The target is a plasmid stabilization protein with the sequence: MKYRLVYTHRAIRDIDALELKVKQRIGKTLLRYESDPLKYAEPLKQSELGSYRFRIGDYRVIFDLEGVQIVVLRVGHRREIYKR

The starting nanobody, numbered sequentially along its chain, is: EVQLVESGGRLVRTGGSLRLSCAASGSISDFSRIGWFRQAPGKEREVVALIDSLFDYTWHADFVKGRFTISRDNAKNTVYLQMNSLKPEDTAVYYCAARGPSSSWLYWGQGTQVTVSS

This is the structural model for those sequences.
Amino acid sequence: MKYRLVYTHRAIRDIDALELKVKQRIGKTLLRYESDPLKYAEPLKQSELGSYRFRIGDYRVIFDLEGVQIVVLRVGHRREIYKR
Amino acid sequence: EVQLVESGGRLVRTGGSLRLSCAASGSISDFSRIGWFRQAPGKEREVVALIDSLFDYTWHADFVKGRFTISRDNAKNTVYLQMNSLKPEDTAVYYCAARGPSSSWLYWGQGTQVTVSS
Repeated sequence: MKYRLVYTHRAIRDIDALELKVKQRIGKTLLRYESDPLKYAEPLKQSELGSYRFRIGDYRVIFDLEGVQIVVLRVGHRREIYKR
Repeated sequence: EVQLVESGGRLVRTGGSLRLSCAASGSISDFSRIGWFRQAPGKEREVVALIDSLFDYTWHADFVKGRFTISRDNAKNTVYLQMNSLKPEDTAVYYCAARGPSSSWLYWGQGTQVTVSS
């Protein structure tokens, strides 16, 4: 089964705000994770942000799985992403 | 709608060079990801190289690293694959593909045949 990353408008804004080197690191890591997302995913129980996360250094990618779509909801630093 | 048209595939000798082109009917800067895939007879389609505009990087598969280079020309609305030091193992149909950041759809070209002879 081939998974596909898709991004919400909020996630795109989150990504656009990242420093260039961080943005590139996260993107290359997500390319690798896309083929087998459940291998790298951590479930988020009872979180308003989403159902799963990836950990990429000090950064987090919050997503839902909808069939074969990896729906990225938020991207940010671990110290910032959980704040409202 | 968006169309992708590949061109430039042909027969070349081992060690030769070839440049593939992918012309798009829409602006290539509107796609979050555009790149080249290939499929050899009896094998699964595999990614060769990508330009990712959302995360601002280029990527090349290990099996082509140092030999192939993806690039784009926004003025011509075209993506290229420069292929150097070609090997018989590079023989395949090469496809251009693209997608948007929030879309569930993916556009594919019809493919262009590259054949590398001994």

All structures and outcomes described here are computed predictions, and none has been confirmed by experiment.

The first mutant, Ser104Ala, alters a CDR3 serine that only grazes Arg4 and Gln69 of the target. By the score it is level with the parent sequence, the best design so far, which is retained. The alanine keeps a faint contact with Gln69 alone, and the serine hydroxyl appears to contribute little.

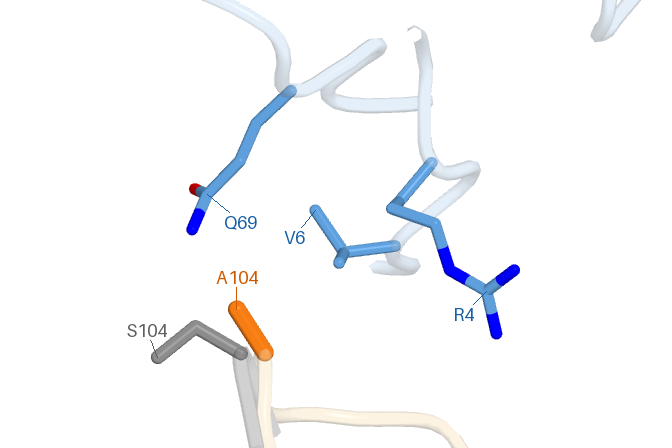
Ser104Ala, with the old side chain in gray, the new one in orange and target residues Arg4, Val6 and Gln69 in blue. These views use one predicted model apiece and draw its polar contacts as dashes; the text goes by what most predictions agree on, which may be fewer bonds.

In CDR2, Tyr57Ala removes a ring that lies against Gly27 and Lys28 of a target helix and hydrogen-bonds to the Gly27 backbone. This mutant is a far poorer predicted binder and is dropped. The model cannot place it reliably. Because glycine has no side chain, it probably leaves a flat patch that a ring can cover and a methyl group cannot.

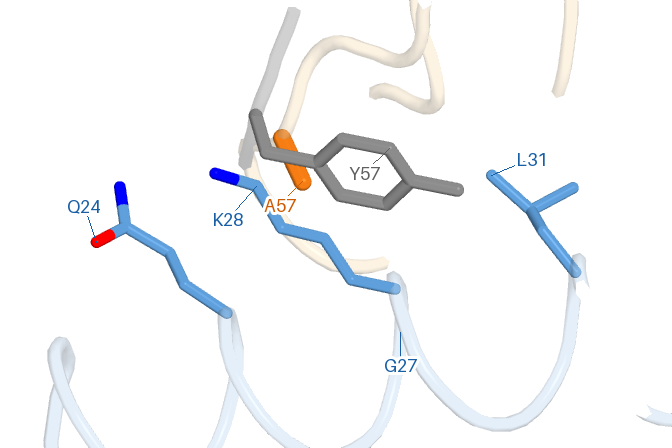
Tyr57Ala beside target residues Gln24, Gly27, Lys28 and Leu31.

Leu54Asn replaces a CDR2 leucine that rests on the target's Tyr7, Ile12 and Ile15. The modelled interaction gets much weaker, so leucine stays. No dependable binding geometry emerges. Asparagine is close to leucine in size, which suggests that the difficulty lies in burying a polar amide among hydrophobic side chains.

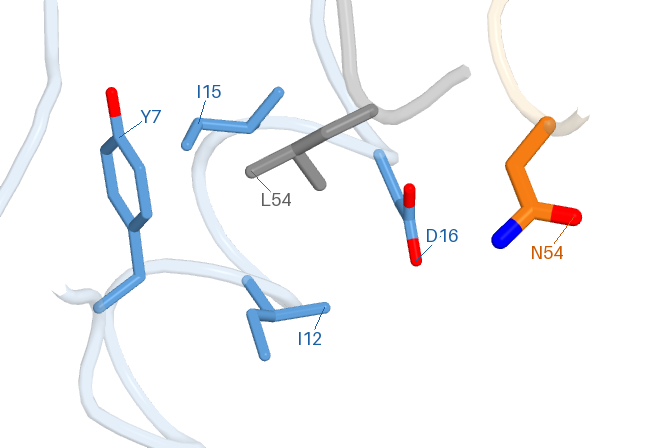
Leu54Asn, superimposed on the parent pose, with target residues Tyr7, Ile12, Ile15 and Asp16.

Leu54Glu presents a carboxylate to the same hydrophobic cluster. By the model, the mutant is far less likely to bind, and it is discarded. Its position on the target is uncertain. The likely cost is stripping water from a charged group, perhaps compounded by repulsion from the target's nearby Asp16.

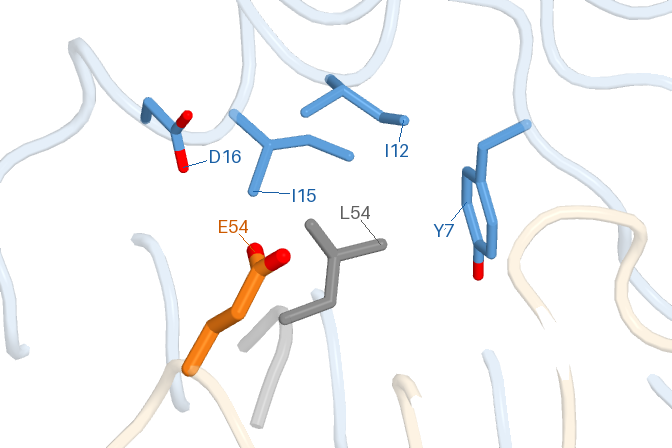
Leu54Glu, superimposed on the parent pose, with target residues Tyr7, Ile12, Ile15 and Asp16.

Tyr57Phe deletes the hydroxyl that bonds to the target's Gly27 backbone, leaving the ring that covers Gly27 and Lys28. The mutant is superior by the score and becomes the parent sequence. Phenylalanine keeps the packing against both residues and also reaches the target's Leu31. The hydrogen bond is evidently dispensable, and a wholly nonpolar ring may settle more comfortably along the helix.

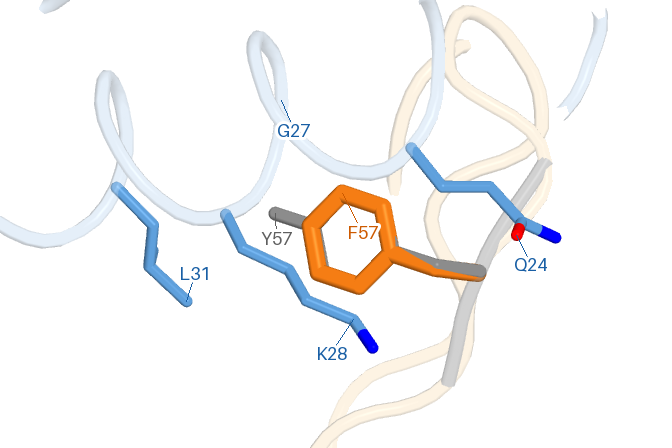
Tyr57Phe beside target residues Gln24, Gly27, Lys28 and Leu31.

Phe55Ser changes a CDR2 residue surrounded by the target's Tyr7, Ile15, Lys23, Ile26, Gly27 and Leu30. The change is computed to be strongly unfavorable and is not kept. The model finds no convincing arrangement for the complex. Phenylalanine probably anchors the loop in a largely hydrophobic pocket, which a small polar serine would leave empty.

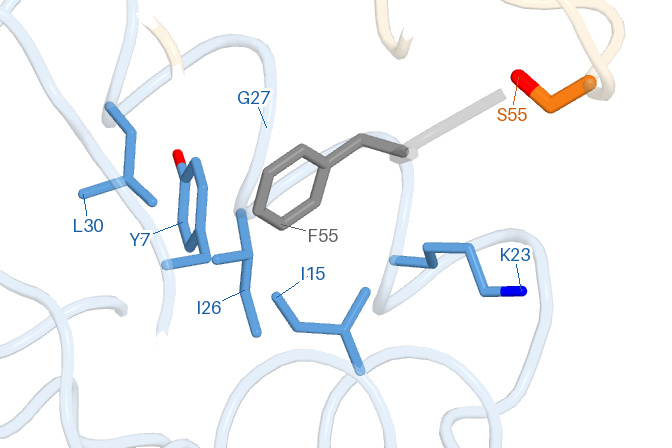
Phe55Ser, overlaid on the parent pose, with target residues Tyr7, Ile15, Lys23, Ile26, Gly27 and Leu30.

In CDR1, Arg33Ala truncates an arginine that forms a salt bridge with the target's Glu34. The result is a poorer predicted binder, and arginine is retained. Alanine makes no consistent contact, and the hydrogen bond from the binder's Arg99 to the backbone of target Leu5 also disappears. The charge pair seems useful, although losing it costs less than losing the hydrophobic side chains of CDR2.

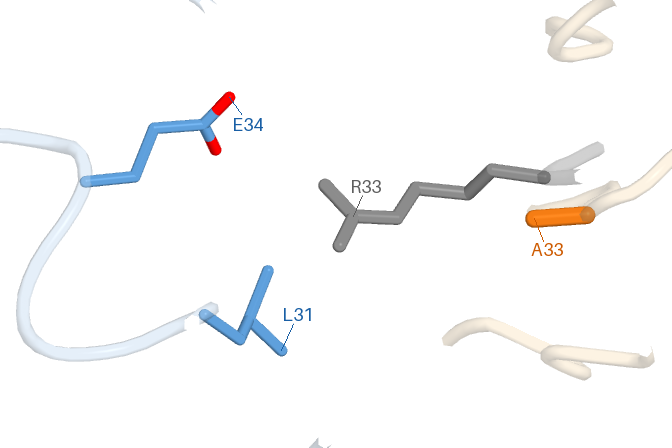
Arg33Ala with target residues Leu31 and Glu34.

Leu54Trp places a large indole where leucine meets the target's Tyr7, Ile12 and Ile15. This mutant is markedly inferior by the score and is set aside. Tryptophan still touches Tyr7 and Ile12 but loses Ile15. Hydrophobic character alone therefore seems insufficient, and the ring is probably too bulky to sit where leucine does.

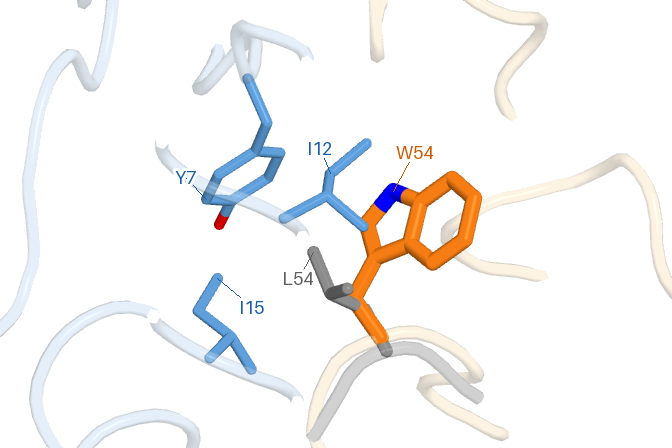
Leu54Trp against target residues Tyr7, Ile12 and Ile15.

Leu54Ile offers that cluster a side chain of leucine's volume with different branching. The modelled interaction is essentially unchanged, and the parent sequence stands. Isoleucine contacts the target's Tyr7 and Ile15 but not Ile12, while the binder's Phe57 picks up target Gln24. The site appears to accommodate another aliphatic shape through small adjustments.

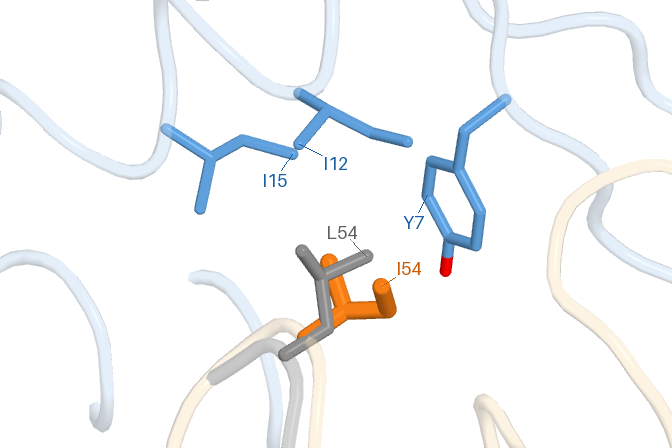
Leu54Ile against target residues Tyr7, Ile12 and Ile15.

Ser104Arg introduces a long, positively charged side chain where serine brushes the target's Arg4 and Gln69. The mutant is about as likely to bind, by the model, and is not adopted. The new arginine lies against Gln69, but the binder's Arg99 loses its hydrogen bond to the backbone of target Leu5. The gain and the loss may cancel, or both may be minor.

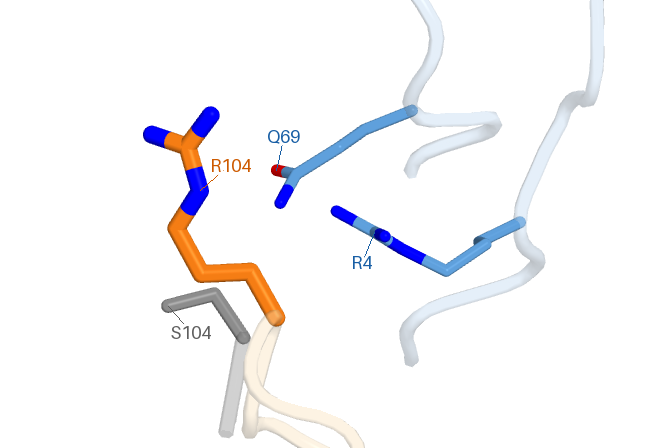
Ser104Arg near target residues Arg4 and Gln69.

Phe57Asn exchanges the ring covering the target's Gly27, Lys28 and Leu31 for a short amide. It is computed to be highly unfavorable, so phenylalanine remains. Asparagine hydrogen-bonds to the backbone of target Gln24 and contacts Gln24 and Lys28, while the binder's Asp56 gains a salt bridge with target Lys23. These polar interactions apparently cannot make up for uncovering Gly27 and Leu31.

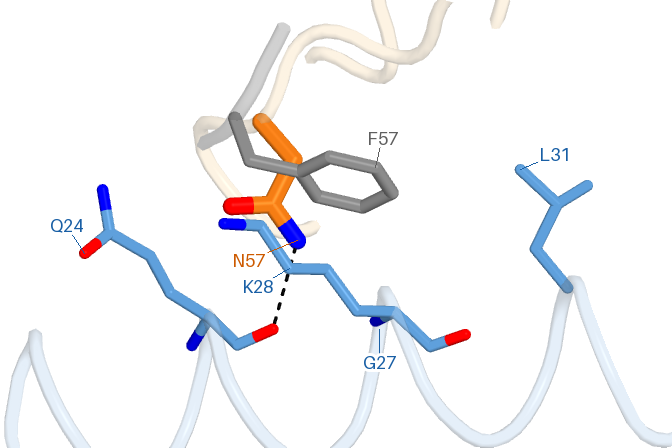
Phe57Asn beside target residues Gln24, Gly27, Lys28 and Leu31.

Ser104Pro puts a cyclic residue in place of the serine that skims the target's Arg4 and Gln69. The modelled interaction gets stronger, and the change joins Tyr57Phe in the parent sequence. Proline sits against the target's strand residues Arg4, Val6 and Gln69. Nearby, the binder's Ser102 gains a hydrogen bond to the backbone of target Tyr7, and its Leu106 comes to rest on Arg4. Proline restricts backbone rotation, so it may hold CDR3 in a suitable shape as well as supplying nonpolar surface.

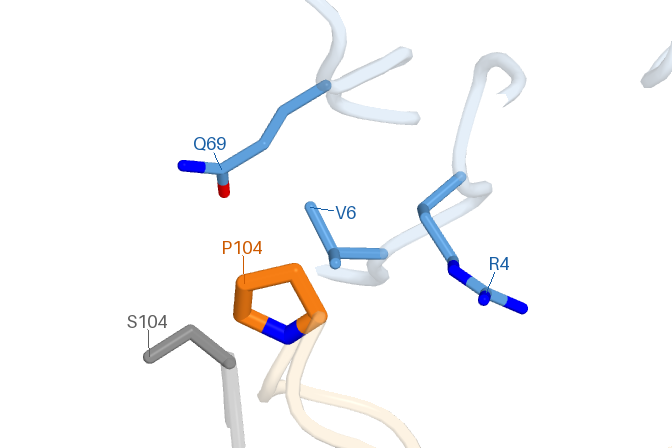
Ser104Pro near target residues Arg4, Val6 and Gln69.

Phe57Glu substitutes a negative charge for the ring on the target's Gly27, Lys28 and Leu31. The mutant is a much poorer predicted binder and goes no further. It has no well-defined placement on the target. Although the target's Lys23 and Lys28 offer opposite charges nearby, this surface seems to favor a flat ring over a carboxylate.

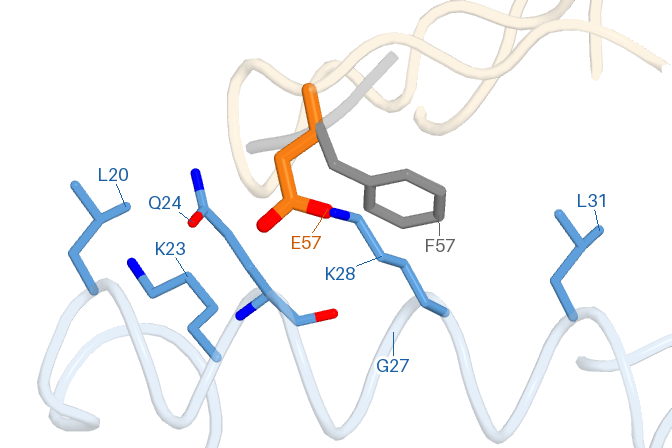
Phe57Glu, overlaid on the parent pose, with target residues Leu20, Lys23, Gln24, Gly27, Lys28 and Leu31.

Leu106Trp enlarges the CDR3 residue that now leans on the target's Arg4. By the model, this mutant is more likely to bind, and it becomes the parent sequence. Tryptophan makes only glancing contact with Arg4, and the binder's Leu50 loses its contact with target Leu31, so the contacts do not explain the gain. The indole might instead support the loop from within the nanobody.

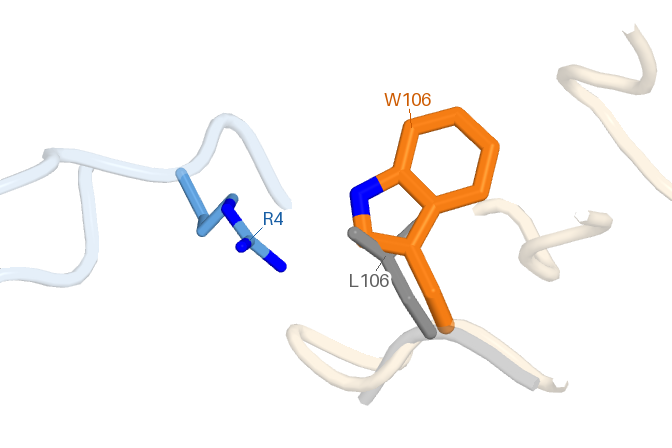
Leu106Trp with target residue Arg4.

Trp105Tyr alters the neighboring CDR3 residue, which has no persistent contact with the target. The change is computed to be roughly neutral, and tryptophan is kept. Tyrosine just reaches the target's Arg4, consistent with a peripheral position where either aromatic residue serves.

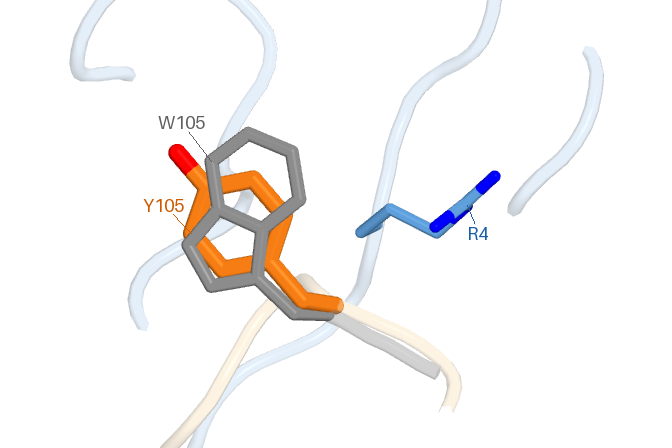
Trp105Tyr with target residue Arg4.

Leu54Ile recurs in the current parent sequence, where leucine still meets the target's Tyr7, Ile12 and Ile15. The mutant is neither superior nor inferior by the score, and leucine stays. Isoleucine now preserves all these contacts, although the binder's Ser102 loses its bond to the Tyr7 backbone. Tolerance of this isomer thus appears to hold with either version of CDR3.

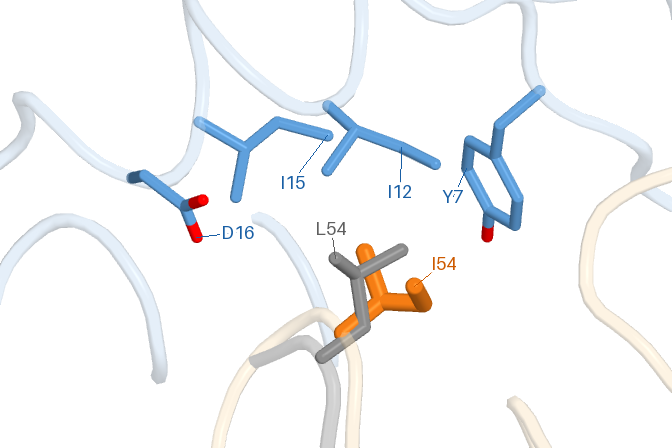
Leu54Ile against target residues Tyr7, Ile12, Ile15 and Asp16.

Trp106Gln replaces the indole that lightly touches the target's Arg4 with a flexible polar side chain. The modelled interaction gets far weaker, and the change is rejected. Glutamine makes no lasting contact. The binder's Pro101 and Ser102 lose their hydrogen bonds to the backbone of target Tyr7, and Pro101 leaves target Ile12 and forms a backbone hydrogen bond to Arg4. The binder's Leu50 also regains target Leu31. This rearrangement suggests that residue 106 acts indirectly, by positioning CDR3 along the target strand.

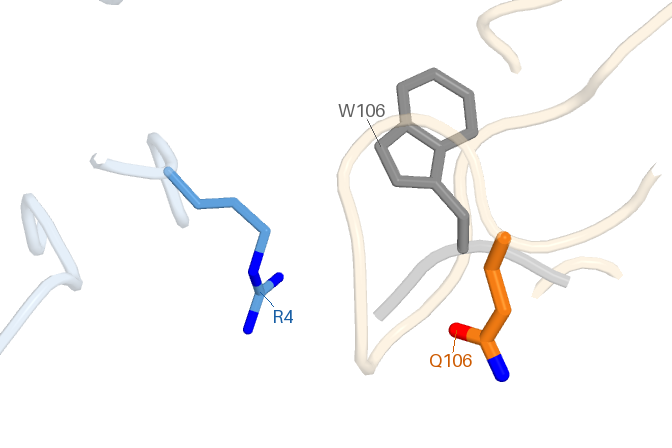
Trp106Gln with target residue Arg4.

Leu54Val shortens the side chain facing the target's Tyr7, Ile12 and Ile15. The mutant is a comparable predicted binder and does not displace the parent sequence. Valine reaches the same residues, while the binder's Pro101 loses Ile12 and its Ser102 loses the bond to the Tyr7 backbone. A somewhat smaller aliphatic residue seems sufficient here.

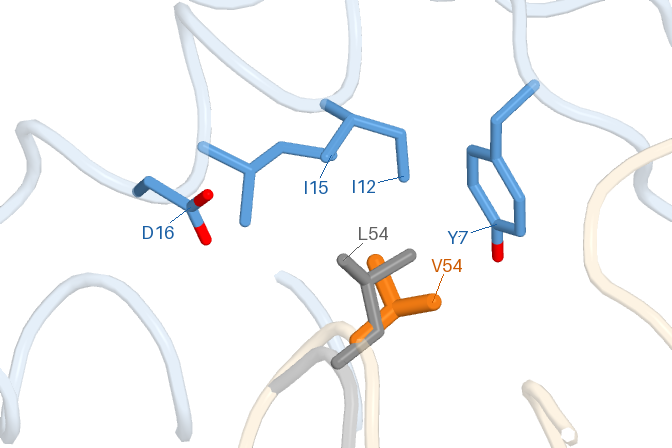
Leu54Val against target residues Tyr7, Ile12, Ile15 and Asp16.

Arg99Gln neutralizes a CDR3 arginine that hydrogen-bonds to the target's Leu5 backbone, pairs with its Glu34 and lies close to its positively charged Arg4. The modelled interaction holds about steady, and arginine is retained. Glutamine keeps only the bond to Leu5. Relief of the repulsion from Arg4 may offset the lost salt bridge.

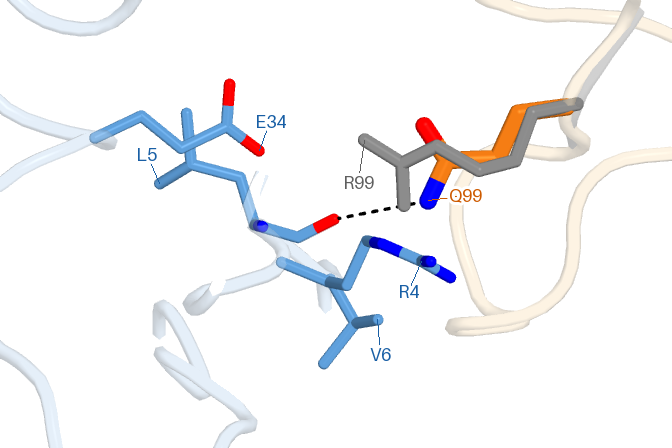
Arg99Gln with target residues Arg4, Leu5, Val6 and Glu34.

The best design overall, Tyr57Phe + Ser104Pro + Leu106Trp, is a far better predicted binder than the starting nanobody, and its interface is modelled with confidence. Its sequence is: EVQLVESGGRLVRTGGSLRLSCAASGSISDFSRIGWFRQAPGKEREVVALIDSLFDFTWHADFVKGRFTISRDNAKNTVYLQMNSLKPEDTAVYYCAARGPSSPWWYWGQGTQVTVSS

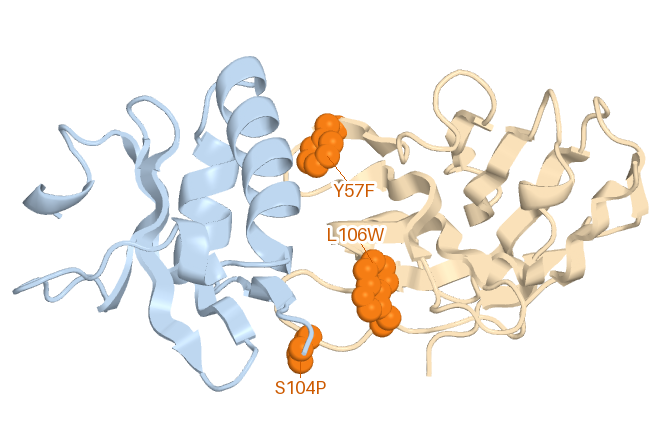
The final complex, with the target in pale blue, the binder in pale orange and the side chains that differ from the start as orange spheres.

The predictions favor a binder whose CDR2 presents closely fitting hydrophobic side chains to the target's helices and Tyr7. This means a medium-sized aliphatic residue at 54 (leucine, isoleucine or valine), phenylalanine in the pocket at 55, and an aromatic ring at 57, preferably phenylalanine, over the target's Gly27, Lys28 and Leu31. The binder's Arg33 adds a useful salt bridge to target Glu34, while its Asp56 and Trp59 make flanking contacts whose importance is untested.

In CDR3, the model prefers a loop that follows the target's strand, with hydrogen bonds from binder residue 99 to the Leu5 backbone and from residues 101 and 102 to the Tyr7 backbone. Proline at 104, which in the final design also forms a backbone hydrogen bond to target Arg4, and tryptophan at 106 probably hold that shape. Position 99 accepts arginine or glutamine, and 105 tryptophan or tyrosine. The predictions disfavor polar, charged or very bulky residues at 54, small or polar replacements for the rings at 55 and 57, removal of the charge at 33, and glutamine at 106, even though that position scarcely touches the target.